# Mutating a nanobody against DinB

Target, damage-inducible protein DinB: MSATTVSNAILSKPVISSPARASAVDTLKMLVRYKAWANALTFNSVMQLPEGEALRPRQTRFGNMVHTLNHVYVIDDIFQHHLLGKKHGYTARNTEITPAFDELWQAVQVMDRWYVDVVDSWSDEDLATAVHFEFVGGGQGVMTREEIVLHIVNHGTYHRGFVGDMMYQVPVTPPSNDLPVYIRDCHRQGG

Starting nanobody, numbered sequentially: EVQLVESGGGLVQAGDSLRLSCTASGRTDEIQVTAWFRQAPGKEREFVSVISRSGRRTDYADSVRGRFSISADSAKNTVYLQMNSLKPEDTAVYYCAVSFNLFTPSSITADGYDHWGQGTQVTVSS

The two are predicted to dock like this:
Amino acid sequence: MSATTVSNAILSKPVISSPARASAVDTLKMLVRYKAWANALTFNSVMQLPEGEALRPRQTRFGNMVHTLNHVYVIDDIFQHHLLGKKHGYTARNTEITPAFDELWQAVQVMDRWYVDVVDSWSDEDLATAVHFEFVGGGQGVMTREEIVLHIVNHGTYHRGFVGDMMYQVPVTPPSNDLPVYIRDCHRQGG
Amino acid sequence: EVQLVESGGGLVQAGDSLRLSCTASGRTDEIQVTAWFRQAPGKEREFVSVISRSGRRTDYADSVRGRFSISADSAKNTVYLQMNSLKPEDTAVYYCAVSFNLFTPSSITADGYDHWGQGTQVTVSS
Repeated sequence: MSATTVSNAILSKPVISSPARASAVDTLKMLVRYKAWANALTFNSVMQLPEGEALRPRQTRFGNMVHTLNHVYVIDDIFQHHLLGKKHGYTARNTEITPAFDELWQAVQVMDRWYVDVVDSWSDEDLATAVHFEFVGGGQGVMTREEIVLHIVNHGTYHRGFVGDMMYQVPVTPPSNDLPVYIRDCHRQGG
Repeated sequence: EVQLVESGGGLVQAGDSLRLSCTASGRTDEIQVTAWFRQAPGKEREFVSVISRSGRRTDYADSVRGRFSISADSAKNTVYLQMNSLKPEDTAVYYCAVSFNLFTPSSITADGYDHWGQGTQVTVSS
């Protein structure tokens, strides 16, 4: 039953209560979709770079744009295993070999969809579930599901920033992949 | 769900060739790596060969390197294992397996694979 049937003189100057805040899980659902959207923009931009630029050695932690994005995928993969209660087998938070760009992009799309699907399956109560794991390199850790998702979204954004800076050095203008752009153009357009 | 069906096994003589097929169906767009393993009676499954989704990265167990060749036909969702110069010690049930993760750091162990076929028997007589 909708409150729209109660439009009368009493509601002629309604006192508008604060709109309900999005739940924590709804915020995470938005953030994992933002992650996927931002990745798509970044990978499409890297795909359109002049030949050789995505792999050009630069003074950055992971050497070039593709390997920086690969590092993000490796961390996503590690935390996917933690969320699934599985051992992952990584001995470092990176790989020695940079995968081919098209292979990495395809794998990132699969991983991003997985995170969207898993967060969509959670209720607000599920967010507090503790996940126990061992850090790469040793040591015990514990994070809630909420904390893990916040981490992988923030981590991806952090490293896309370095890729954007490397794009300016080519030079090309990196895509507008900030959260407010996603909110305006995608999140609020869908609902 | 992903379903894997192996075919092409059989009884052959030493020195012969066989070609195994592994056809995937279902959510095949998530497959990143496909591998062949084999299991002889009384032994654990052992790695034979692996191929990446693109076909560009391949590897082989030392016992088959130079004799076996792995390839893919993405249009048919099928991975092939061409087995040449077969030996009696190649006798085993051959399984295909897939991983949904781009990197399978344990690619030579069964633990690295998410889904498995039911296997196809290869018997090589002397």

All structures and outcomes here are computed, not measured.

## Trial 1: D29E, S52T, F103N, P105Y

Problem: The binder's D29 backbone hydrogen-bonds to target Q106, and S52 grazes target E103. In CDR3, F103 nestles among target N70, Y73, V74, Y90, T95 and P99, while P105 rests on target G89 and Y90. How do these mutations fare?

Solution: Computed binding goes down sharply, with no reliable pose. Small, polar asparagine probably cannot replace a ring in this aromatic-lined site, though the other mutations may contribute.

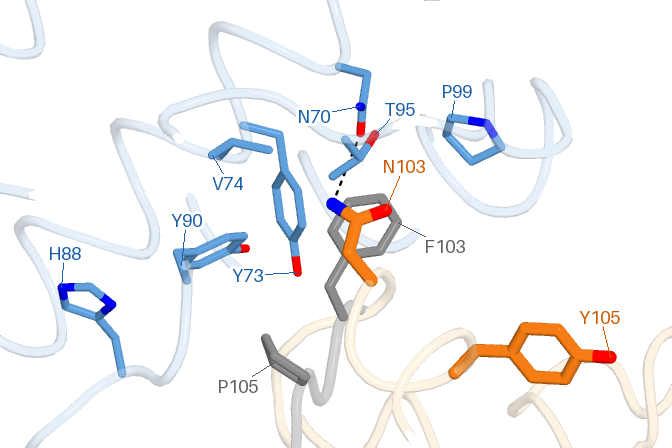
F103N and P105Y near target Y73, Y90 and P99, with old side chains gray, new ones orange and target residues blue. Only one of the repeated predictions is pictured each time, with dashes for its possible hydrogen bonds; the description keeps to bonds found in a majority of the models.

## Trial 2: S52D, S54E, R57N, P105L

Problem: In CDR2, S52 brushes target E103, S54 hydrogen-bonds to it and R57 forms a salt bridge with it. P105 meets target Y90. What happens?

Solution: The variant is a far poorer predicted binder, and its placement is uncertain. Adding acids and removing a positive charge beside a glutamate likely creates repulsion.

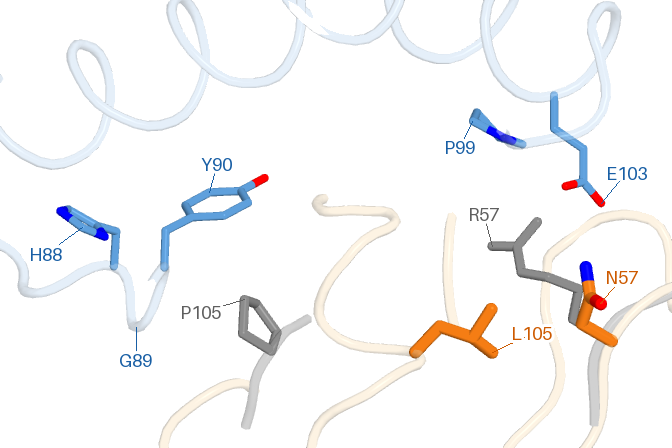
P105L and R57N, overlaid on the earlier pose, near target Y90 and E103.

## Trial 3: D29R, S54G

Problem: CDR1's D29 bonds to target Q106 through its backbone, and S54 bonds to target E103. Does the ranking change?

Solution: It ranks much worse, without a dependable pose. Glycine lacks serine's hydroxyl, and arginine may be repelled by target R113.

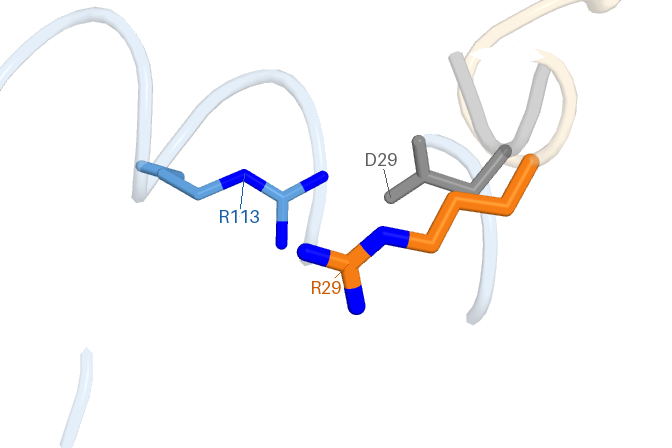
D29R, overlaid on the earlier pose, near target R113.

## Trial 4: Q32I, S54N, R57K, N101I

Problem: Q32 hydrogen-bonds to target Q106 and touches target A107. S54 and R57 hold target E103, and N101 hydrogen-bonds to target D77 and Q80. What do you expect?

Solution: The modelled interaction gets much weaker, and no clear pose emerges. One plausible cause is isoleucine 101, whose side chain cannot hydrogen-bond to its polar neighbours.

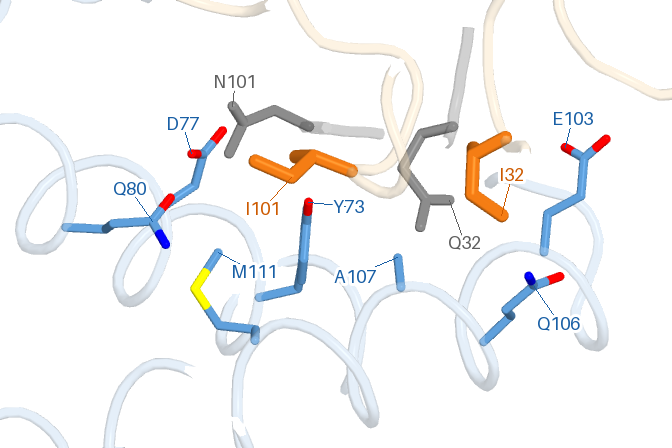
N101I and Q32I near target D77, Q80, Q106 and A107.

## Trial 5: S52V, R53G, S54K, D114Y

Problem: S52 and S54 sit by target E103, R53 leans on target Q106, and D114 skims target K86. How does the variant compare?

Solution: It ranks far worse and has no trustworthy pose. Lysine's charge should suit target E103, but its length may not fit serine's space.

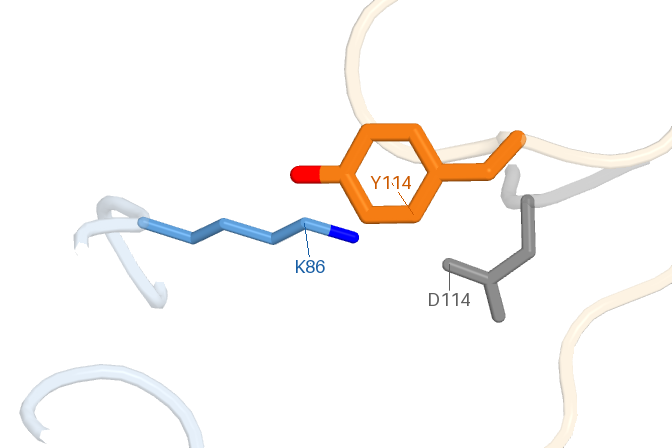
D114Y, overlaid on the earlier pose, near target K86.

## Trial 6: F100Y, L102V, F103S, P105T

Problem: F100 grazes target Y73. L102 bonds to that tyrosine through its backbone and packs against it and target P99, L104 and A107. F103 and P105 contact target Y90. What follows?

Solution: These mutations are predicted to weaken binding greatly, leaving the pose unresolved. Shrinking both L102 and F103 probably leaves a hydrophobic surface unfilled.

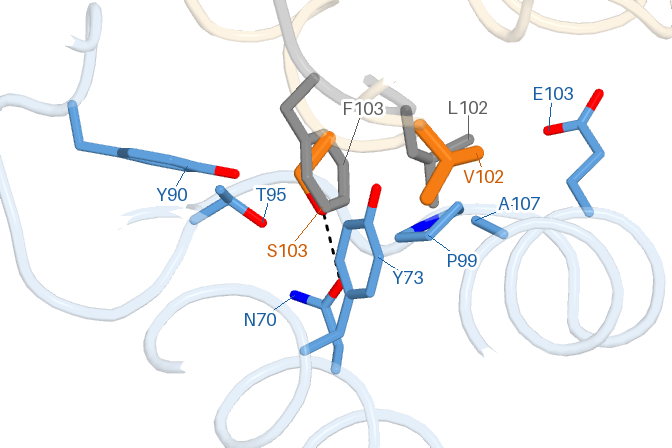
F103S and L102V near target Y73, Y90, P99 and A107.

## Trial 7: R53K, S54I, L102N, P105M

Problem: R53 touches target Q106, S54 bonds to target E103, L102 lies against target L104 and A107, and P105 meets target Y90. Which way does computed binding move?

Solution: It goes down steeply, with no settled pose. The polarity looks reversed: hydrophobic isoleucine faces a charge, and polar asparagine faces hydrophobic residues.

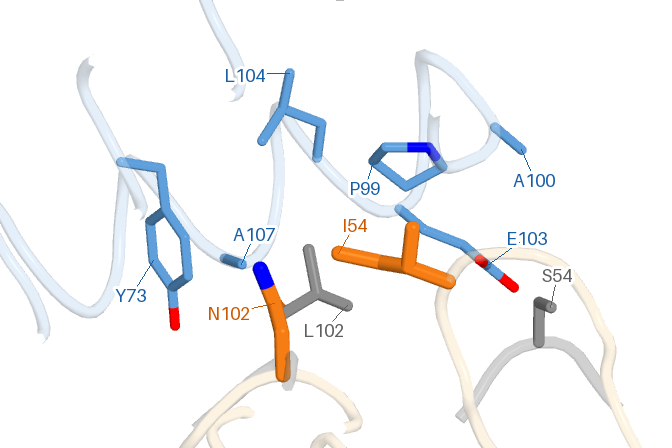
L102N and S54I, overlaid on the earlier pose, near target Y73, E103 and L104.

## Trial 8: E30D, S106V

Problem: E30 in CDR1 rests on target V110, while S106 in CDR3 has no lasting target contact. What is the result?

Solution: Computed binding goes up, and this becomes the working design. D30 keeps the packing and gains a salt bridge with target R113, perhaps because the shorter side chain positions its charge better. V106 only brushes target H88, and P105 loses contact with target Y90. The bridge is the likelier explanation, but neither mutation is tested alone.

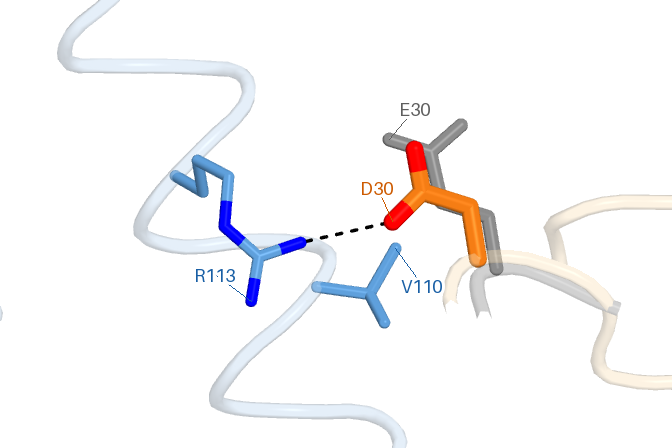
E30D near target V110 and R113.

## Trial 9: S52P, R53D, L102F, P105T

Problem: S52 now hydrogen-bonds to target E103. R53 touches target Q106, L102 packs by target Y73 and L104, and P105 meets target G89. How do these mutations fare?

Solution: The variant ranks far below the working design and lacks a reliable pose. Proline may distort CDR2, aspartate adds charge near an acidic patch, and phenylalanine may overfill leucine's site.

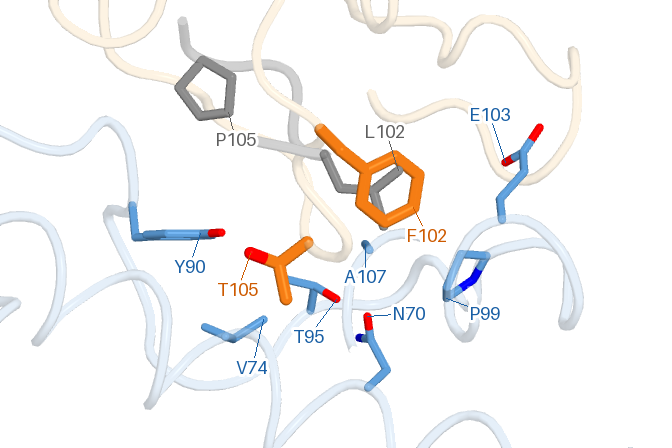
L102F and P105T near target Y90, P99 and A107.

## Trial 10: S52R, N101H

Problem: S52 hydrogen-bonds to target E103, and N101 to target D77 and Q80. What do larger side chains do?

Solution: This is a poorer predicted binder. H101 keeps its hydrogen bonds and adds packing on target H81, but R52 only grazes target E103. Binder P105 leaves target G89, and binder R27 approaches the like-charged target R113. With position 101's bonds intact, S52R seems the likelier liability.

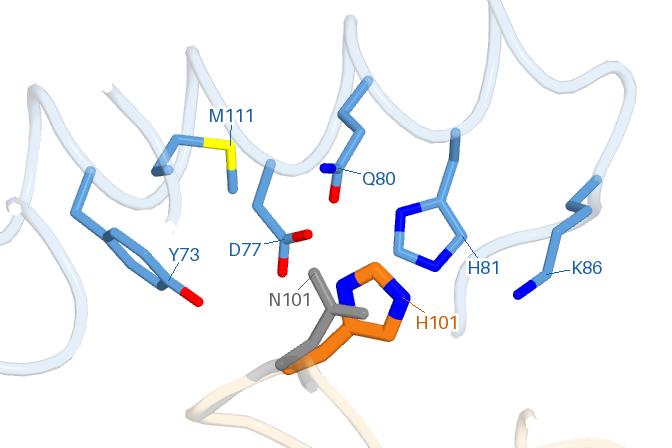
N101H near target D77, Q80 and H81.

## Trial 11: S52V, R57Q, L102S, V106W

Problem: S52 and R57 engage target E103, L102 covers target L104 and A107, and V106 skims target H88. What happens?

Solution: The modelled interaction gets far weaker, with no convincing pose. Losing both a salt bridge and leucine's hydrophobic bulk could explain it.

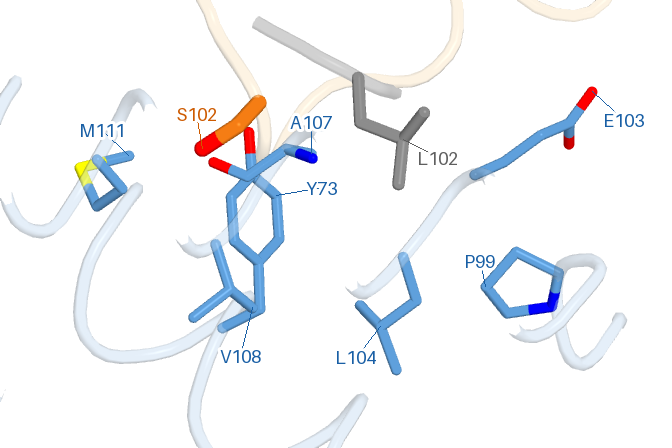
L102S, overlaid on the earlier pose, near target Y73, L104 and A107.

## Trial 12: S52A, R56K, N101A, D114G

Problem: S52 bonds to target E103, and N101 to target D77 and Q80. R56 forms salt bridges with target D102 and E103, and D114 now forms one with target K86. What do you expect?

Solution: Computed binding goes down heavily, and the pose is uncertain. Lysine preserves a charge, but the other mutations strip away polar groups that probably help secure the binder.

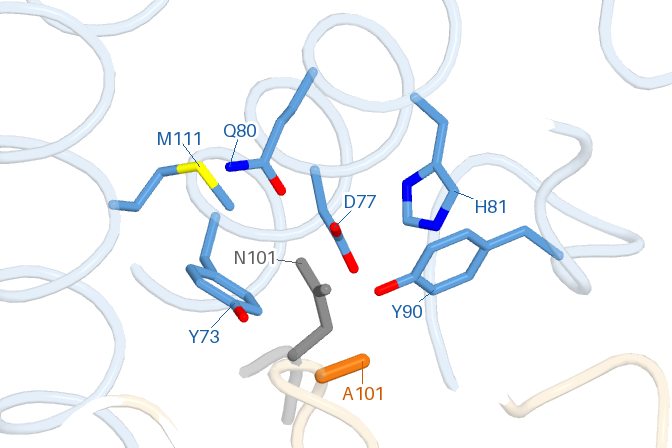
N101A near target D77, Q80 and H81.

## Trial 13: D30H, L102F

Problem: D30 contacts target V110 and R113, while L102 fits among target Y73, P99, L104 and A107. How do rings fare here?

Solution: The variant ranks much worse and finds no dependable pose. Histidine removes the charge that pairs with target R113. L102F also appears in trial 9, suggesting that this site needs leucine's shape as well as hydrophobicity.

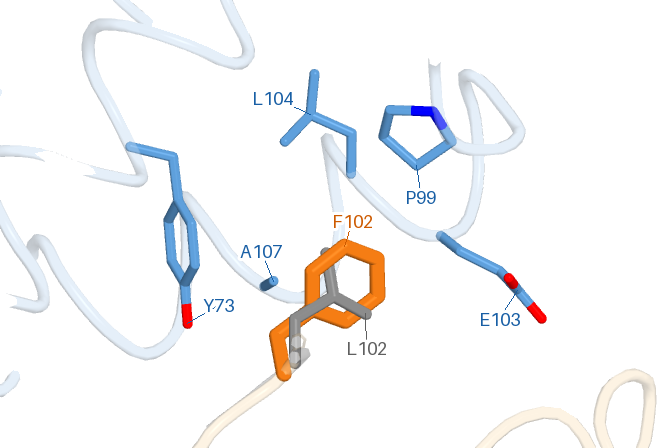
L102F near target Y73, P99, L104 and A107.

## Trial 14: Q32L, N101H, P105A, G112S

Problem: Q32 contacts target Q106 and A107, N101 bonds to target D77 and Q80, and P105 touches target G89. G112 has no lasting contact. What is the result?

Solution: The modelled interaction gets stronger, making this the working design. L32 trades a hydrogen bond for packing across target Q106, A107 and V110, a largely nonpolar helix surface that plausibly suits leucine. H101 retains its hydrogen bonds and packs on target H81. A105 and S112 make no lasting contact.

Binder R27 gains a salt bridge with target D117, despite nearing target R113, while binder D29 and R53 release target Q106. No single mutation can take the credit.

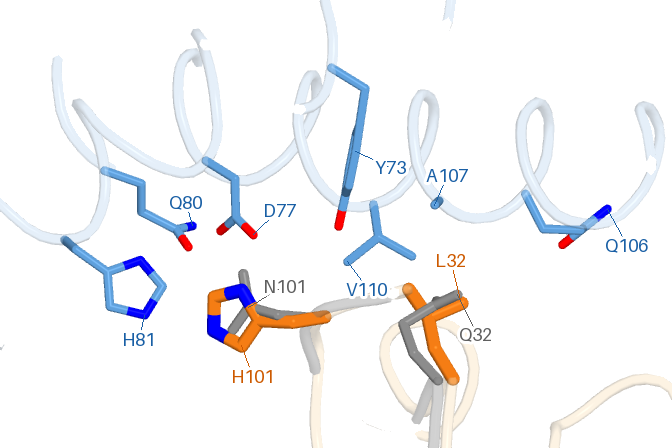
N101H and Q32L near target D77, Q80, H81, A107 and V110.

## Trial 15: S52Y, R56A

Problem: S52 again only brushes target E103, while R56 pairs with target D102 and E103. Does the ranking change?

Solution: It ranks worse. A56 loses both salt bridges, the likely cause, and Y52 still only grazes target E103. Binder S54 also loses its hydrogen bond, and binder R53 nears the like-charged target R113.

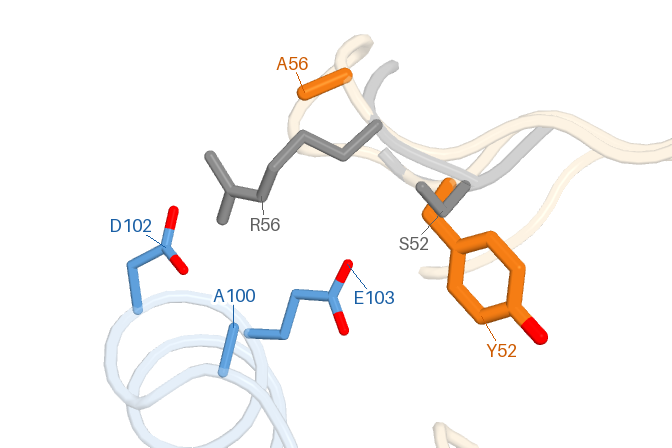
R56A and S52Y near target D102 and E103.

## Trial 16: D30F, S52R, R57Y, T104K

Problem: D30 pairs with target R113 and R57 with target E103, which S52 skims. T104 has no lasting contact. What follows?

Solution: These mutations are predicted to weaken binding. F30 packs on target V110 and R113 without a salt bridge. R52 now bridges to target E103, but Y57 loses contact and binder R56 merely packs against that glutamate. K104 brushes target H81, K87 and H88, while binder L102 leaves target L104. The new charge pair apparently cannot offset those lost.

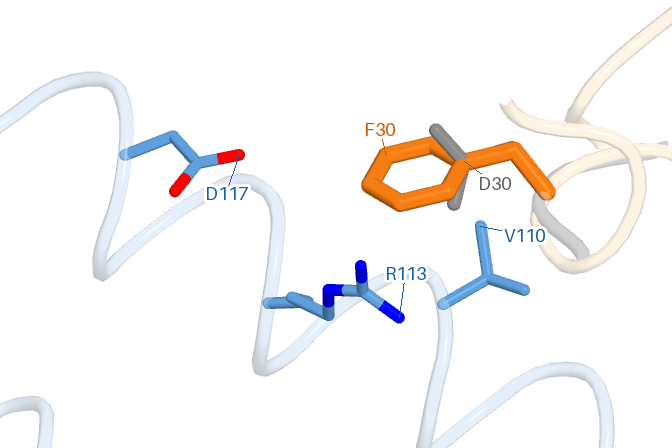
D30F near target V110, R113 and D117.

## What this target wants

The best design, from trial 14, carries E30D, Q32L, N101H, P105A, S106V and G112S. It ranks far better than the start, with a moderately confident predicted interface.

Final sequence: EVQLVESGGGLVQAGDSLRLSCTASGRTDDILVTAWFRQAPGKEREFVSVISRSGRRTDYADSVRGRFSISADSAKNTVYLQMNSLKPEDTAVYYCAVSFHLFTAVSITADSYDHWGQGTQVTVSS

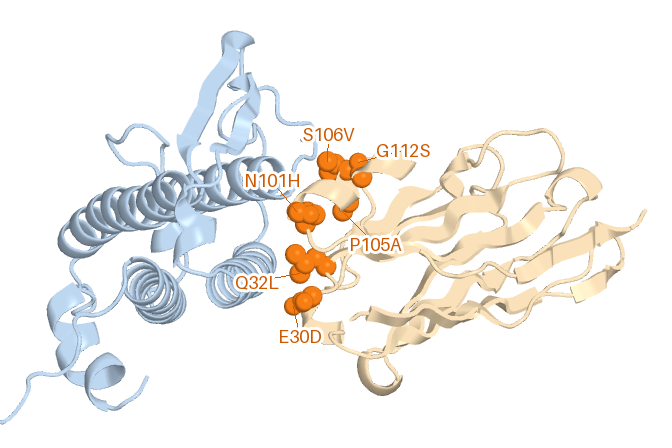
The final complex, with the target pale blue, the binder pale orange and side chains differing from the start as orange spheres.

In CDR3, the predictions favor leucine at 102 and phenylalanine at 103, against the surface around target Y73, Y90, P99 and L104. Position 101 suits a hydrogen-bonding side chain, histidine or asparagine, facing target D77 and Q80. Binder D114 pairs with target K86.

In CDR2, they favor small serines at 52 and 54, and arginines at 56 and 57 for target D102 and E103. In CDR1, they favor aspartate at 30 for target R113, leucine at 32 over target A107 and V110, and arginine at 27 for target D117.

Because every trial combines mutations, these preferences are inferences. The predictions argue against acids or lost arginines in CDR2, replacing S54, resizing L102 or F103, and nonpolar side chains at 101.